The chemical problem here is to cover a helical surface whose greasy side chains sit among charged and polar ones, since burying the former can strip water from the latter. The target is a putative signal transducing protein from Chitinophaga, possibly just one domain of it, and the binder is a 74-residue minibinder. Every structure and binding effect below is computed, not measured.

Target: MEKGWVKIFSSDRPFEAEIVKGMLADNGITAVLINRQSSSYNITLPGQAELYVHEKDEQTAKDLVHNHNNLPTGDPNELPE

Starting binder: SRLEMIREAKSLFRTFVNQIKYFAKAGGSEKSMKKNWKVFANELREEFEGEKDLEELLSEFRRDFRKVVKELMN

Backbone model:
Amino acid sequence: MEKGWVKIFSSDRPFEAEIVKGMLADNGITAVLINRQSSSYNITLPGQAELYVHEKDEQTAKDLVHNHNNLPTGDPNELPE
Amino acid sequence: SRLEMIREAKSLFRTFVNQIKYFAKAGGSEKSMKKNWKVFANELREEFEGEKDLEELLSEFRRDFRKVVKELMN
């Protein structure tokens, strides 16, 4: 954990964290992805892929992420099919 | 095991598509969405390494994903 950086997102699926990181970058927020539960065994584990932002961006990032978290609960009914 | 892979991969793809739809609403670029496909596909390849039907399934998912991106960018 680096000084001045705060955790604003975590997921058991690395692709979810990568998508959020890309969204933050498109909105001008730099985020660092850390996989805290990966092992040297080189298997995808149900782990915590975590995103950190600088504290100056904490609230903006949390607002963007909060809306993102609400979408996954909307699951199949939200697909255009 | 093969049936389990198909079921889980479809569930993961549904989650991926929902996140991409939100990403578009949050100002995400088409370039970022295409990069996200590669990230998603590689994660499934790592998780289901050795499954013969995976690439055929990913090909179907990619077609569906491309349609979704076109609708979002319209």
């Amino acid at each position: 954990m680096e000084k001045g950086w705060v955790k604003i997102f975590s997921s058991d699926r690395p692709f979810e964290a990568e998508i959020v990181k890309g969204m933050l970058a498109d909105n001008g927020i730099t985020a660092v992805l850390i996989n805290r539960q990966s092992s040297s065994y080189n298997i995808t584990l149900p782990g915590q892929a975590e995103l950190y932002v600088h504290e100056k961006d904490e609230q903006t990032a949390k607002d963007l992420v909060h809306n993102h978290n609400n979408l996954p609960t909307g699951d199949p009914n939200e697909l255009p099919e | 095991s093969r049936l389990e892979m198909i079921r889980e991969a479809k569930s993961l793809f549904r989650t991926f598509v929902n996140q991409i739809k939100y990403f578009a609403k949050a100002g995400g670029s088409e370039k970022s969405m295409k990069k996200n496909w590669k990230v998603f596909a590689n994660e499934l390849r790592e998780e289901f390494e050795g499954e013969k039907d995976l690439e055929e399934l990913l090909s179907e998912f990619r077609r569906d994903f491309r349609k979704v991106v076109k609708e979002l960018m319209n």

Each variant is compared with the template, meaning the best design so far.

Assuming the binder acquires E8D/L12E/E71L, the complex is predicted to be far less stable, with no reliable pose. In the template, helix 1 residue E8 forms a salt bridge with target R13, and L12 rests against target R13 and F15. Shortening the acid and charging a hydrophobic contact could both hurt. E71, in helix 3, has no steady contact, but its swap cannot be cleared either.

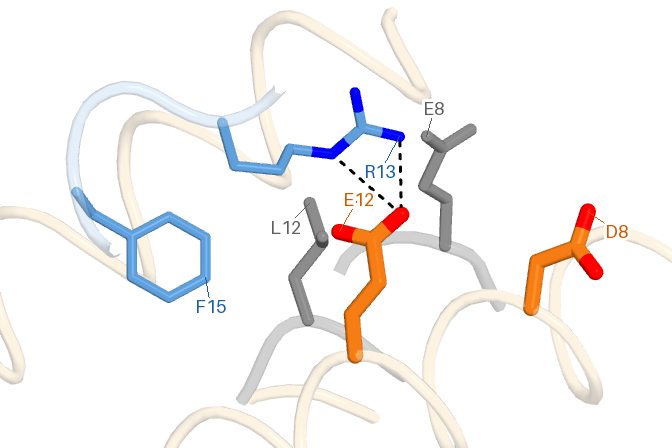
Binder L12E and E8D near target R13 and F15, with old side chains gray, new ones orange and target residues blue. The close-ups each come from a single predicted structure, whose polar contacts are dashed; some don't hold up in repeat predictions, and the text doesn't count them.

If F16I/Y22F/F40Y is made, the binder is predicted to bind far worse, and it finds no convincing placement. Template F16 covers target F15 and I19, while F40 in helix 2 also meets target F15. Y22 lies against target M23, N67, H68 and L71 and hydrogen bonds to the L64 backbone. All three aromatics change together, so blame is unresolved.

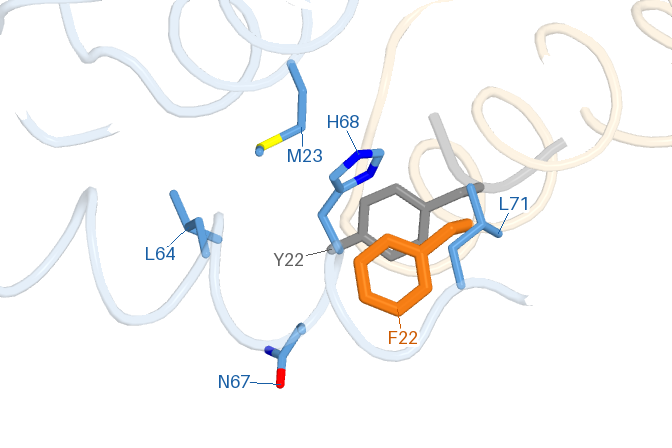
Y22F beside target M23, L64, N67, H68 and L71.

The F23V variant is expected to bind about as well as the template. The helix 1 ring contacts target G22, M23 and D26, whereas valine contacts I19 and M23. A smaller hydrophobe apparently suffices, but the template keeps F23.

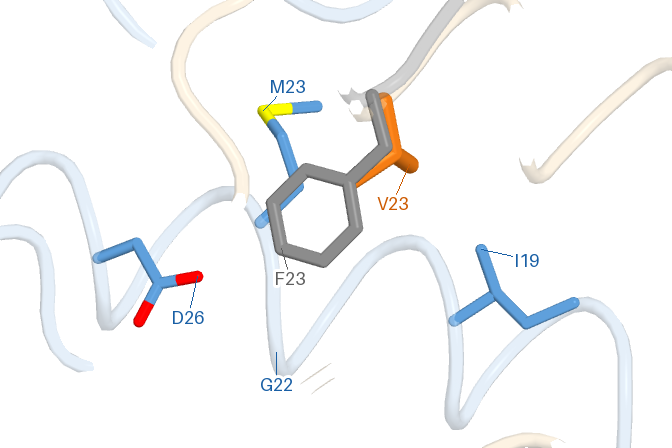
F23V with target I19, G22, M23 and D26.

With E46V, the modelled complex is as stable as before. Neither side chain at this helix 2 position steadily touches the target, which probably explains the indifference. The swap is not kept.

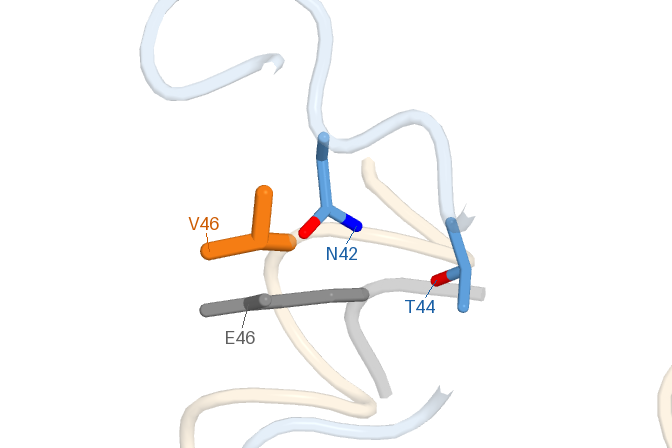
E46V near target N42 and T44.

If F40S is made, predicted binding is far worse, and no dependable pose remains. Serine is too small and polar to replace the ring against target F15. This lone swap suggests that F40 supports the interface, the binder's own fold, or both.

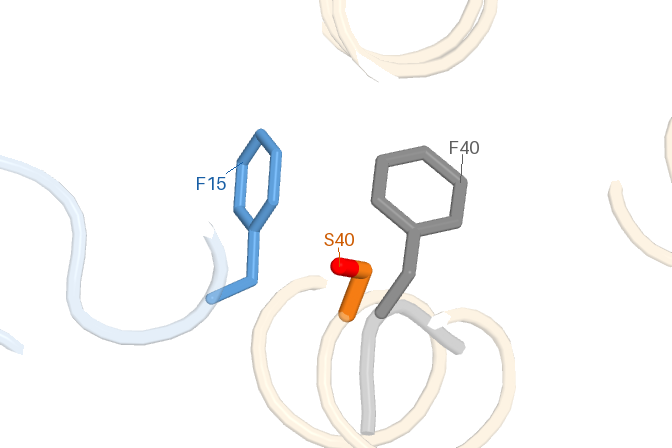
F40S by target F15, with the variant laid onto the earlier pose.

The V17P variant is predicted to bind far less avidly than the template, without a credible pose. Binder V17 has no steady target contact, so the cause is probably structural: proline lacks the backbone NH that helix 1 needs, right beside F16.

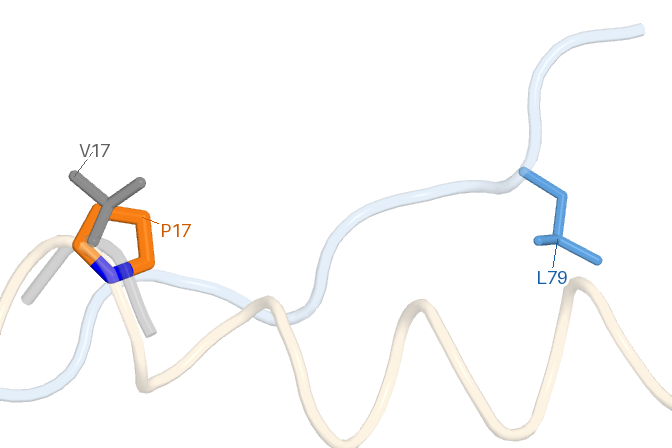
V17P with target L79.

Assuming the binder acquires E47D, predicted stability is about unchanged. The shorter helix 2 acid still pairs with target R13, although binder A26 loses its contacts with target M23 and N27. Either acid seems adequate, and E47 stays.

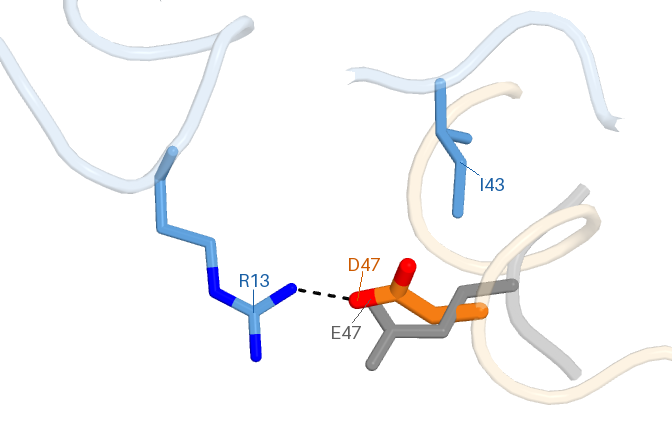
E47D with target R13 and I43.

If E46R is made, the binder is expected to bind equally well. Arginine, like glutamate, makes no lasting target contact, so even charge reversal appears tolerated. The template is unchanged.

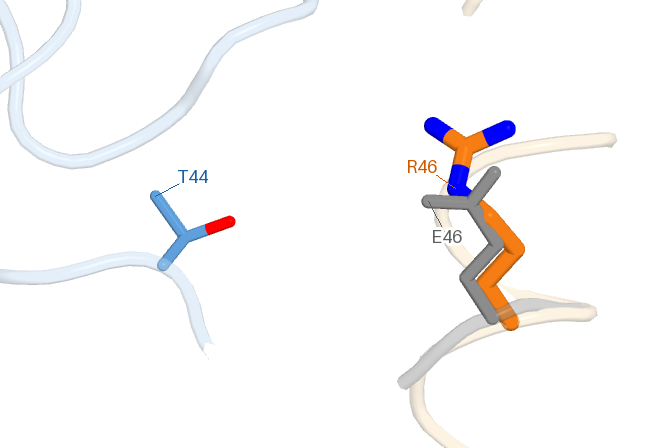
E46R near target T44.

The G27Y variant is predicted to bind more avidly and becomes the template. Glycine in the loop after helix 1 only grazes target D26. Tyrosine lies across target I19, G22 and M23 and hydrogen bonds to the I19 and M23 backbone, plausibly paying off by covering more of that helix.

The pose also shifts. Binder F23 reaches target V65, while binder G28 and N36 gain hydrogen bonds to target D26 and the I19 backbone, respectively. Binder Q19 leaves target I19, and S29 loses a hydrogen bond to target D26.

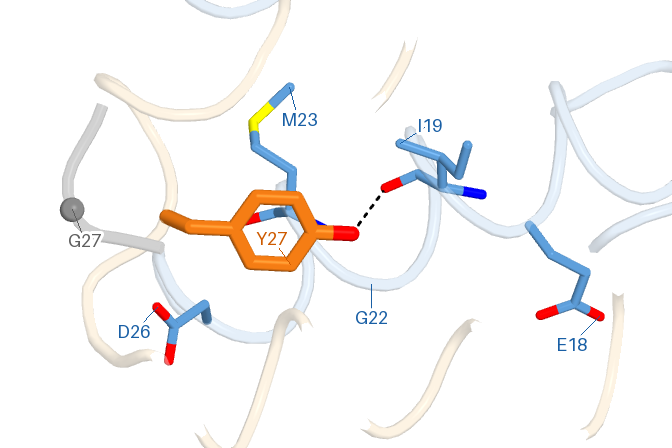
G27Y against target E18, I19, G22, M23 and D26.

With Y27A/V39H/E47P, the complex is predicted to be less stable. Alanine gives up the tyrosine's packing and hydrogen bonds, merely brushing the target. In helix 2, H39 keeps valine's contact with target E18 but not F15, and P47 drops the salt bridge to target R13. Any of these could contribute.

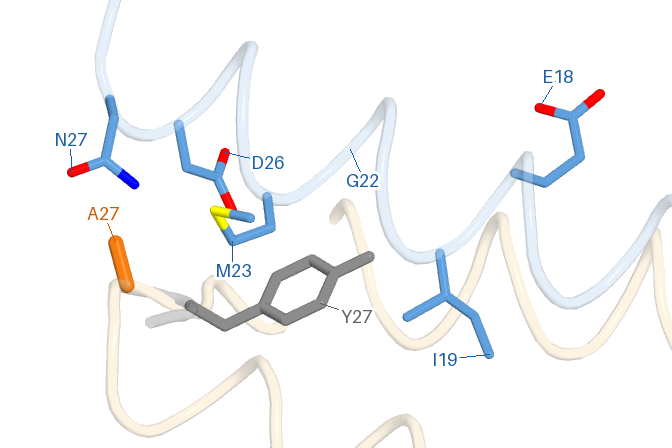
Y27A with target I19, G22, M23, D26 and N27.

If Y22I/K25G/A26N is made, the binder is predicted to bind about equally well. Binder Y22 and K25 only skim the target in the shifted pose. I22 now packs against and hydrogen bonds to target H68, G25 makes no steady contact, and N26 trades target M23 and N27 for H68. Binder Y27 meanwhile loses target I19 and G22, so gains and losses may cancel. None of the swaps is kept.

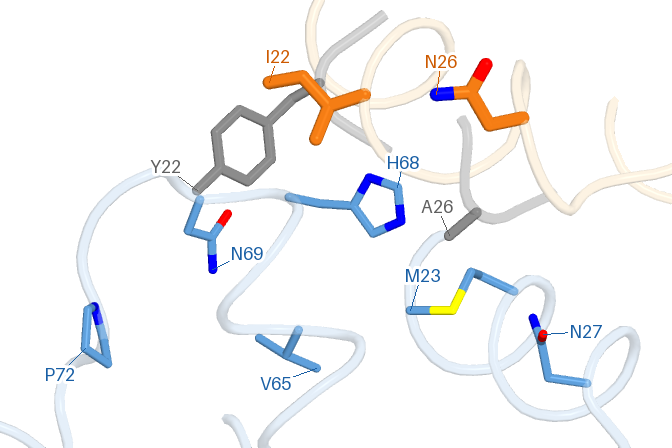
Y22I and A26N near target M23, N27, V65 and H68.

The L12Y/T15K/F40I variant is expected to bind far less avidly, and its placement is unreliable. Template L12 touches target R13, while T15 and F40 touch target F15. Losing F40 again is suspicious, but the added bulk and charge on helix 1 could also be responsible.

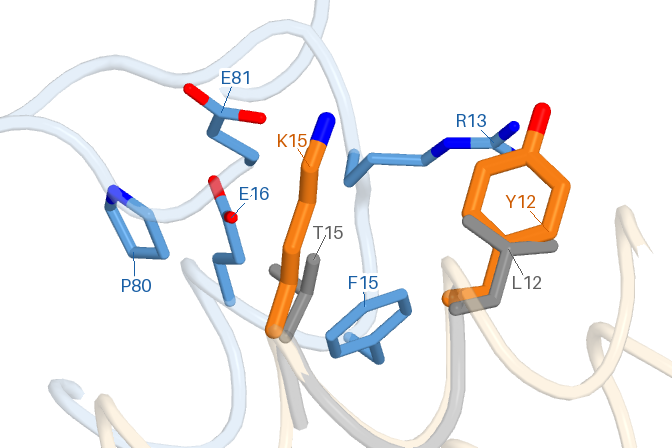
T15K and L12Y near target R13, F15 and E16, laid onto the earlier pose.

Assuming the binder acquires Y27G/G28L/K35A, the complex is predicted to be far more stable, and this becomes the template. Position 27 gives up its tyrosine contacts, but neighboring L28 now covers target G22 and M23, replacing a backbone hydrogen bond to D26. Binder Y22 gains a hydrogen bond to the target V65 backbone, and S29 regains its bond to target D26.

Leucine plausibly suits the flat patch over a helical glycine, with binder G27 letting the loop turn. Position 35 in helix 2 has no steady contact before or after, but no swap is tested alone, so they share the credit.

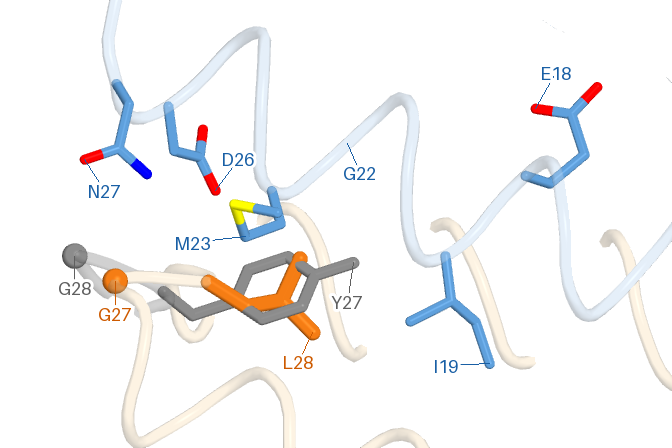
Y27G and G28L with target I19, G22, M23, D26 and N27.

If E43M is made, predicted binding is worse. In helix 2, E43 pairs with target R13, rests on P14 and F15, and hydrogen bonds to the F15 backbone. Methionine keeps only the F15 packing. Binder E8, L12 and E47 also lose target R13, suggesting that E43 holds the arginine in position for them.

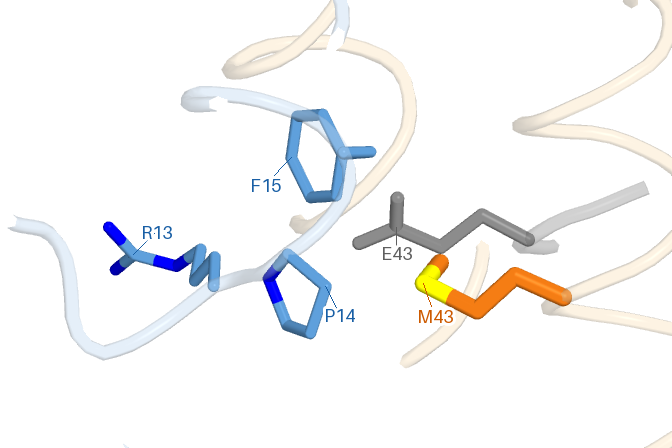
E43M with target R13, P14 and F15.

The Y22L variant is predicted to bind about as well as the template. Leucine still contacts target H68 but loses the hydrogen bond to the V65 backbone, which therefore seems dispensable. Y22 is retained.

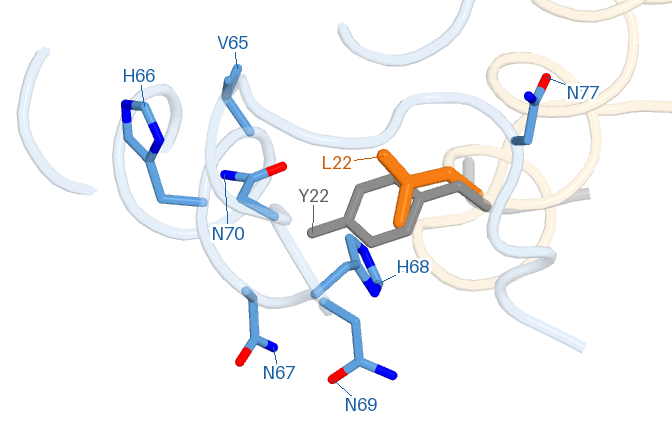
Y22L near target V65, H66, N67 and H68.

With R14K, the computed complex is as stable as before. This helix 1 arginine hardly reaches target E81, and lysine has no steady contact, so little seems at stake. Binder Y22 picks up target P72, but the template stands.

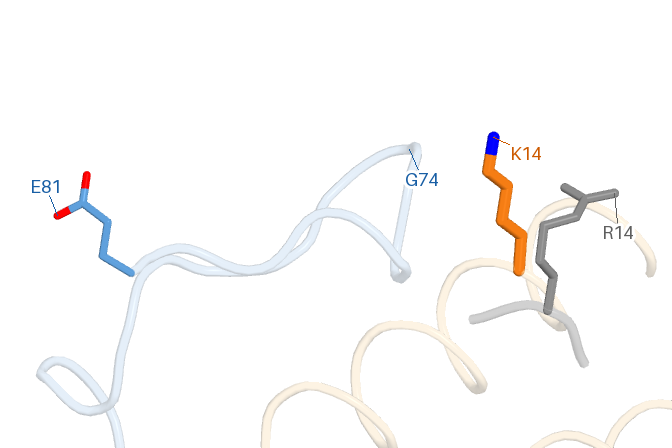
R14K near target G74 and E81.

If E8D/R14L/E43Q is made, the binder is expected to bind worse. Q43 preserves the packing on target P14 and F15 and the backbone hydrogen bond, but not the salt bridge to R13. Binder D8 and E47 also lack that bridge, and L14 has no steady contact. Lost charge pairing is the likeliest explanation, though the swaps are not separated.

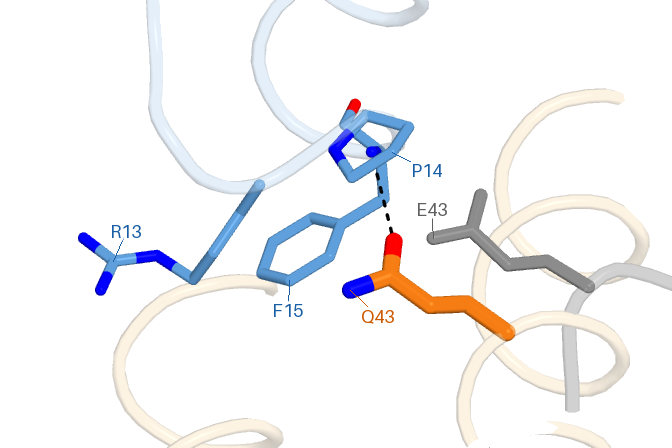
E43Q with target R13, P14 and F15.

The F16A/S32A/E43D variant is predicted to bind far less avidly, with no trustworthy pose. A16 removes the ring covering target F15 and I19, and A32 removes a helix 2 hydroxyl that bonds to target D26. D43 keeps its charge but may fall short of glutamate's partners. Their individual costs are unknown.

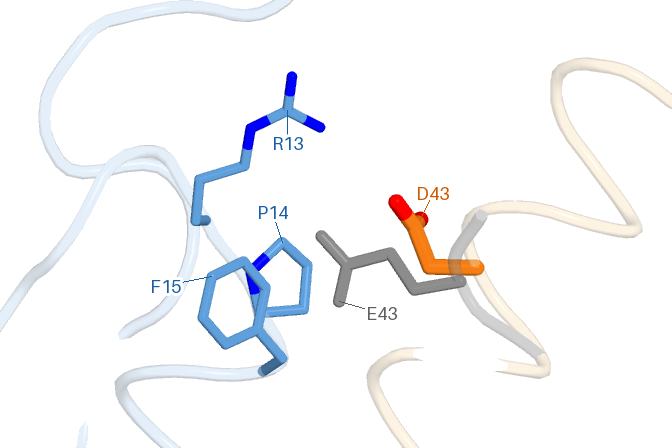
E43D by target R13, P14 and F15, laid onto the earlier pose.

Assuming the binder acquires R14L/A26G/N36D, the complex is predicted to be less stable. L14 stays marginal, and G26 keeps the backbone bond to target N27 but loses M23. D36 still touches target I19 but no longer bonds to its backbone, as expected when an amide donor becomes a carboxylate. Binder Y22 also loses its bond to target V65, and no one swap can be blamed.

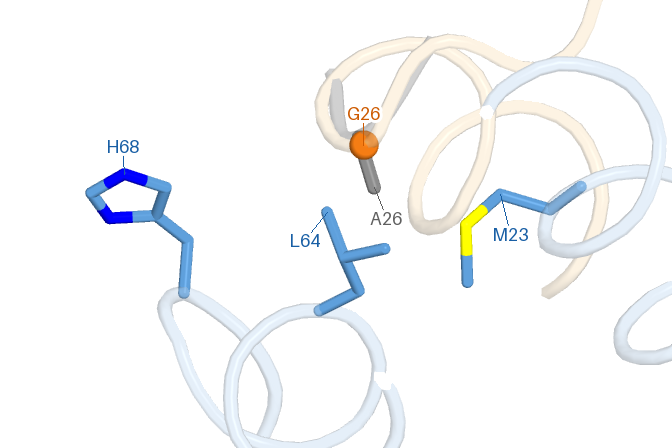
A26G near target M23, L64 and H68.

The best design overall is the start plus G28L/K35A, with position 27 back at glycine. It is predicted to bind far better than the start, and its modelled interface is confident.

Final binder: SRLEMIREAKSLFRTFVNQIKYFAKAGLSEKSMKANWKVFANELREEFEGEKDLEELLSEFRRDFRKVVKELMN

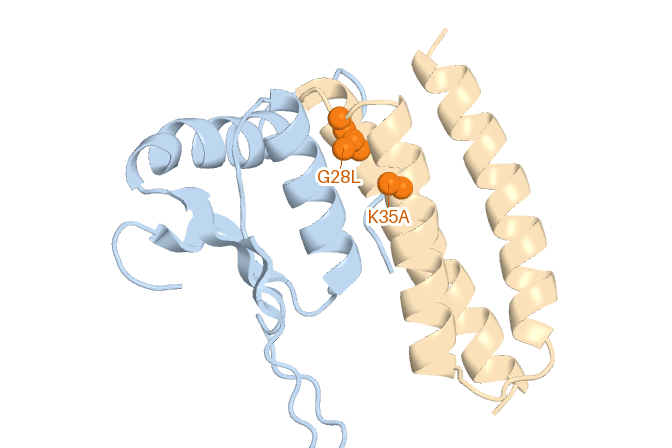
The final complex, with the target pale blue, the binder pale orange and side chains that differ from the start as orange spheres.

For this target, the predictions favor hydrophobic cover along the helix bearing F15, I19, G22 and M23. Binder F40 has the clearest individual support, with L12 and F16 alongside it, although those two are only changed in groups. Target G22 and M23 seem to reward a substantial loop side chain, best supplied by L28 in combination with G27 and A35. Binder positions 22 and 23 tolerate aliphatic replacements, and 46 is permissive.

At the polar edges, the predictions favor acids around target R13: glutamate at binder 43, supported by E8 and either acid at 47. Binder S29 and S32 supply hydroxyls to target D26, and N36 bonds to the target I19 backbone, though none is tested alone. The changes to avoid are removing the charge at binder 43, replacing F40 with a small polar residue, and putting proline into the middle of helix 1.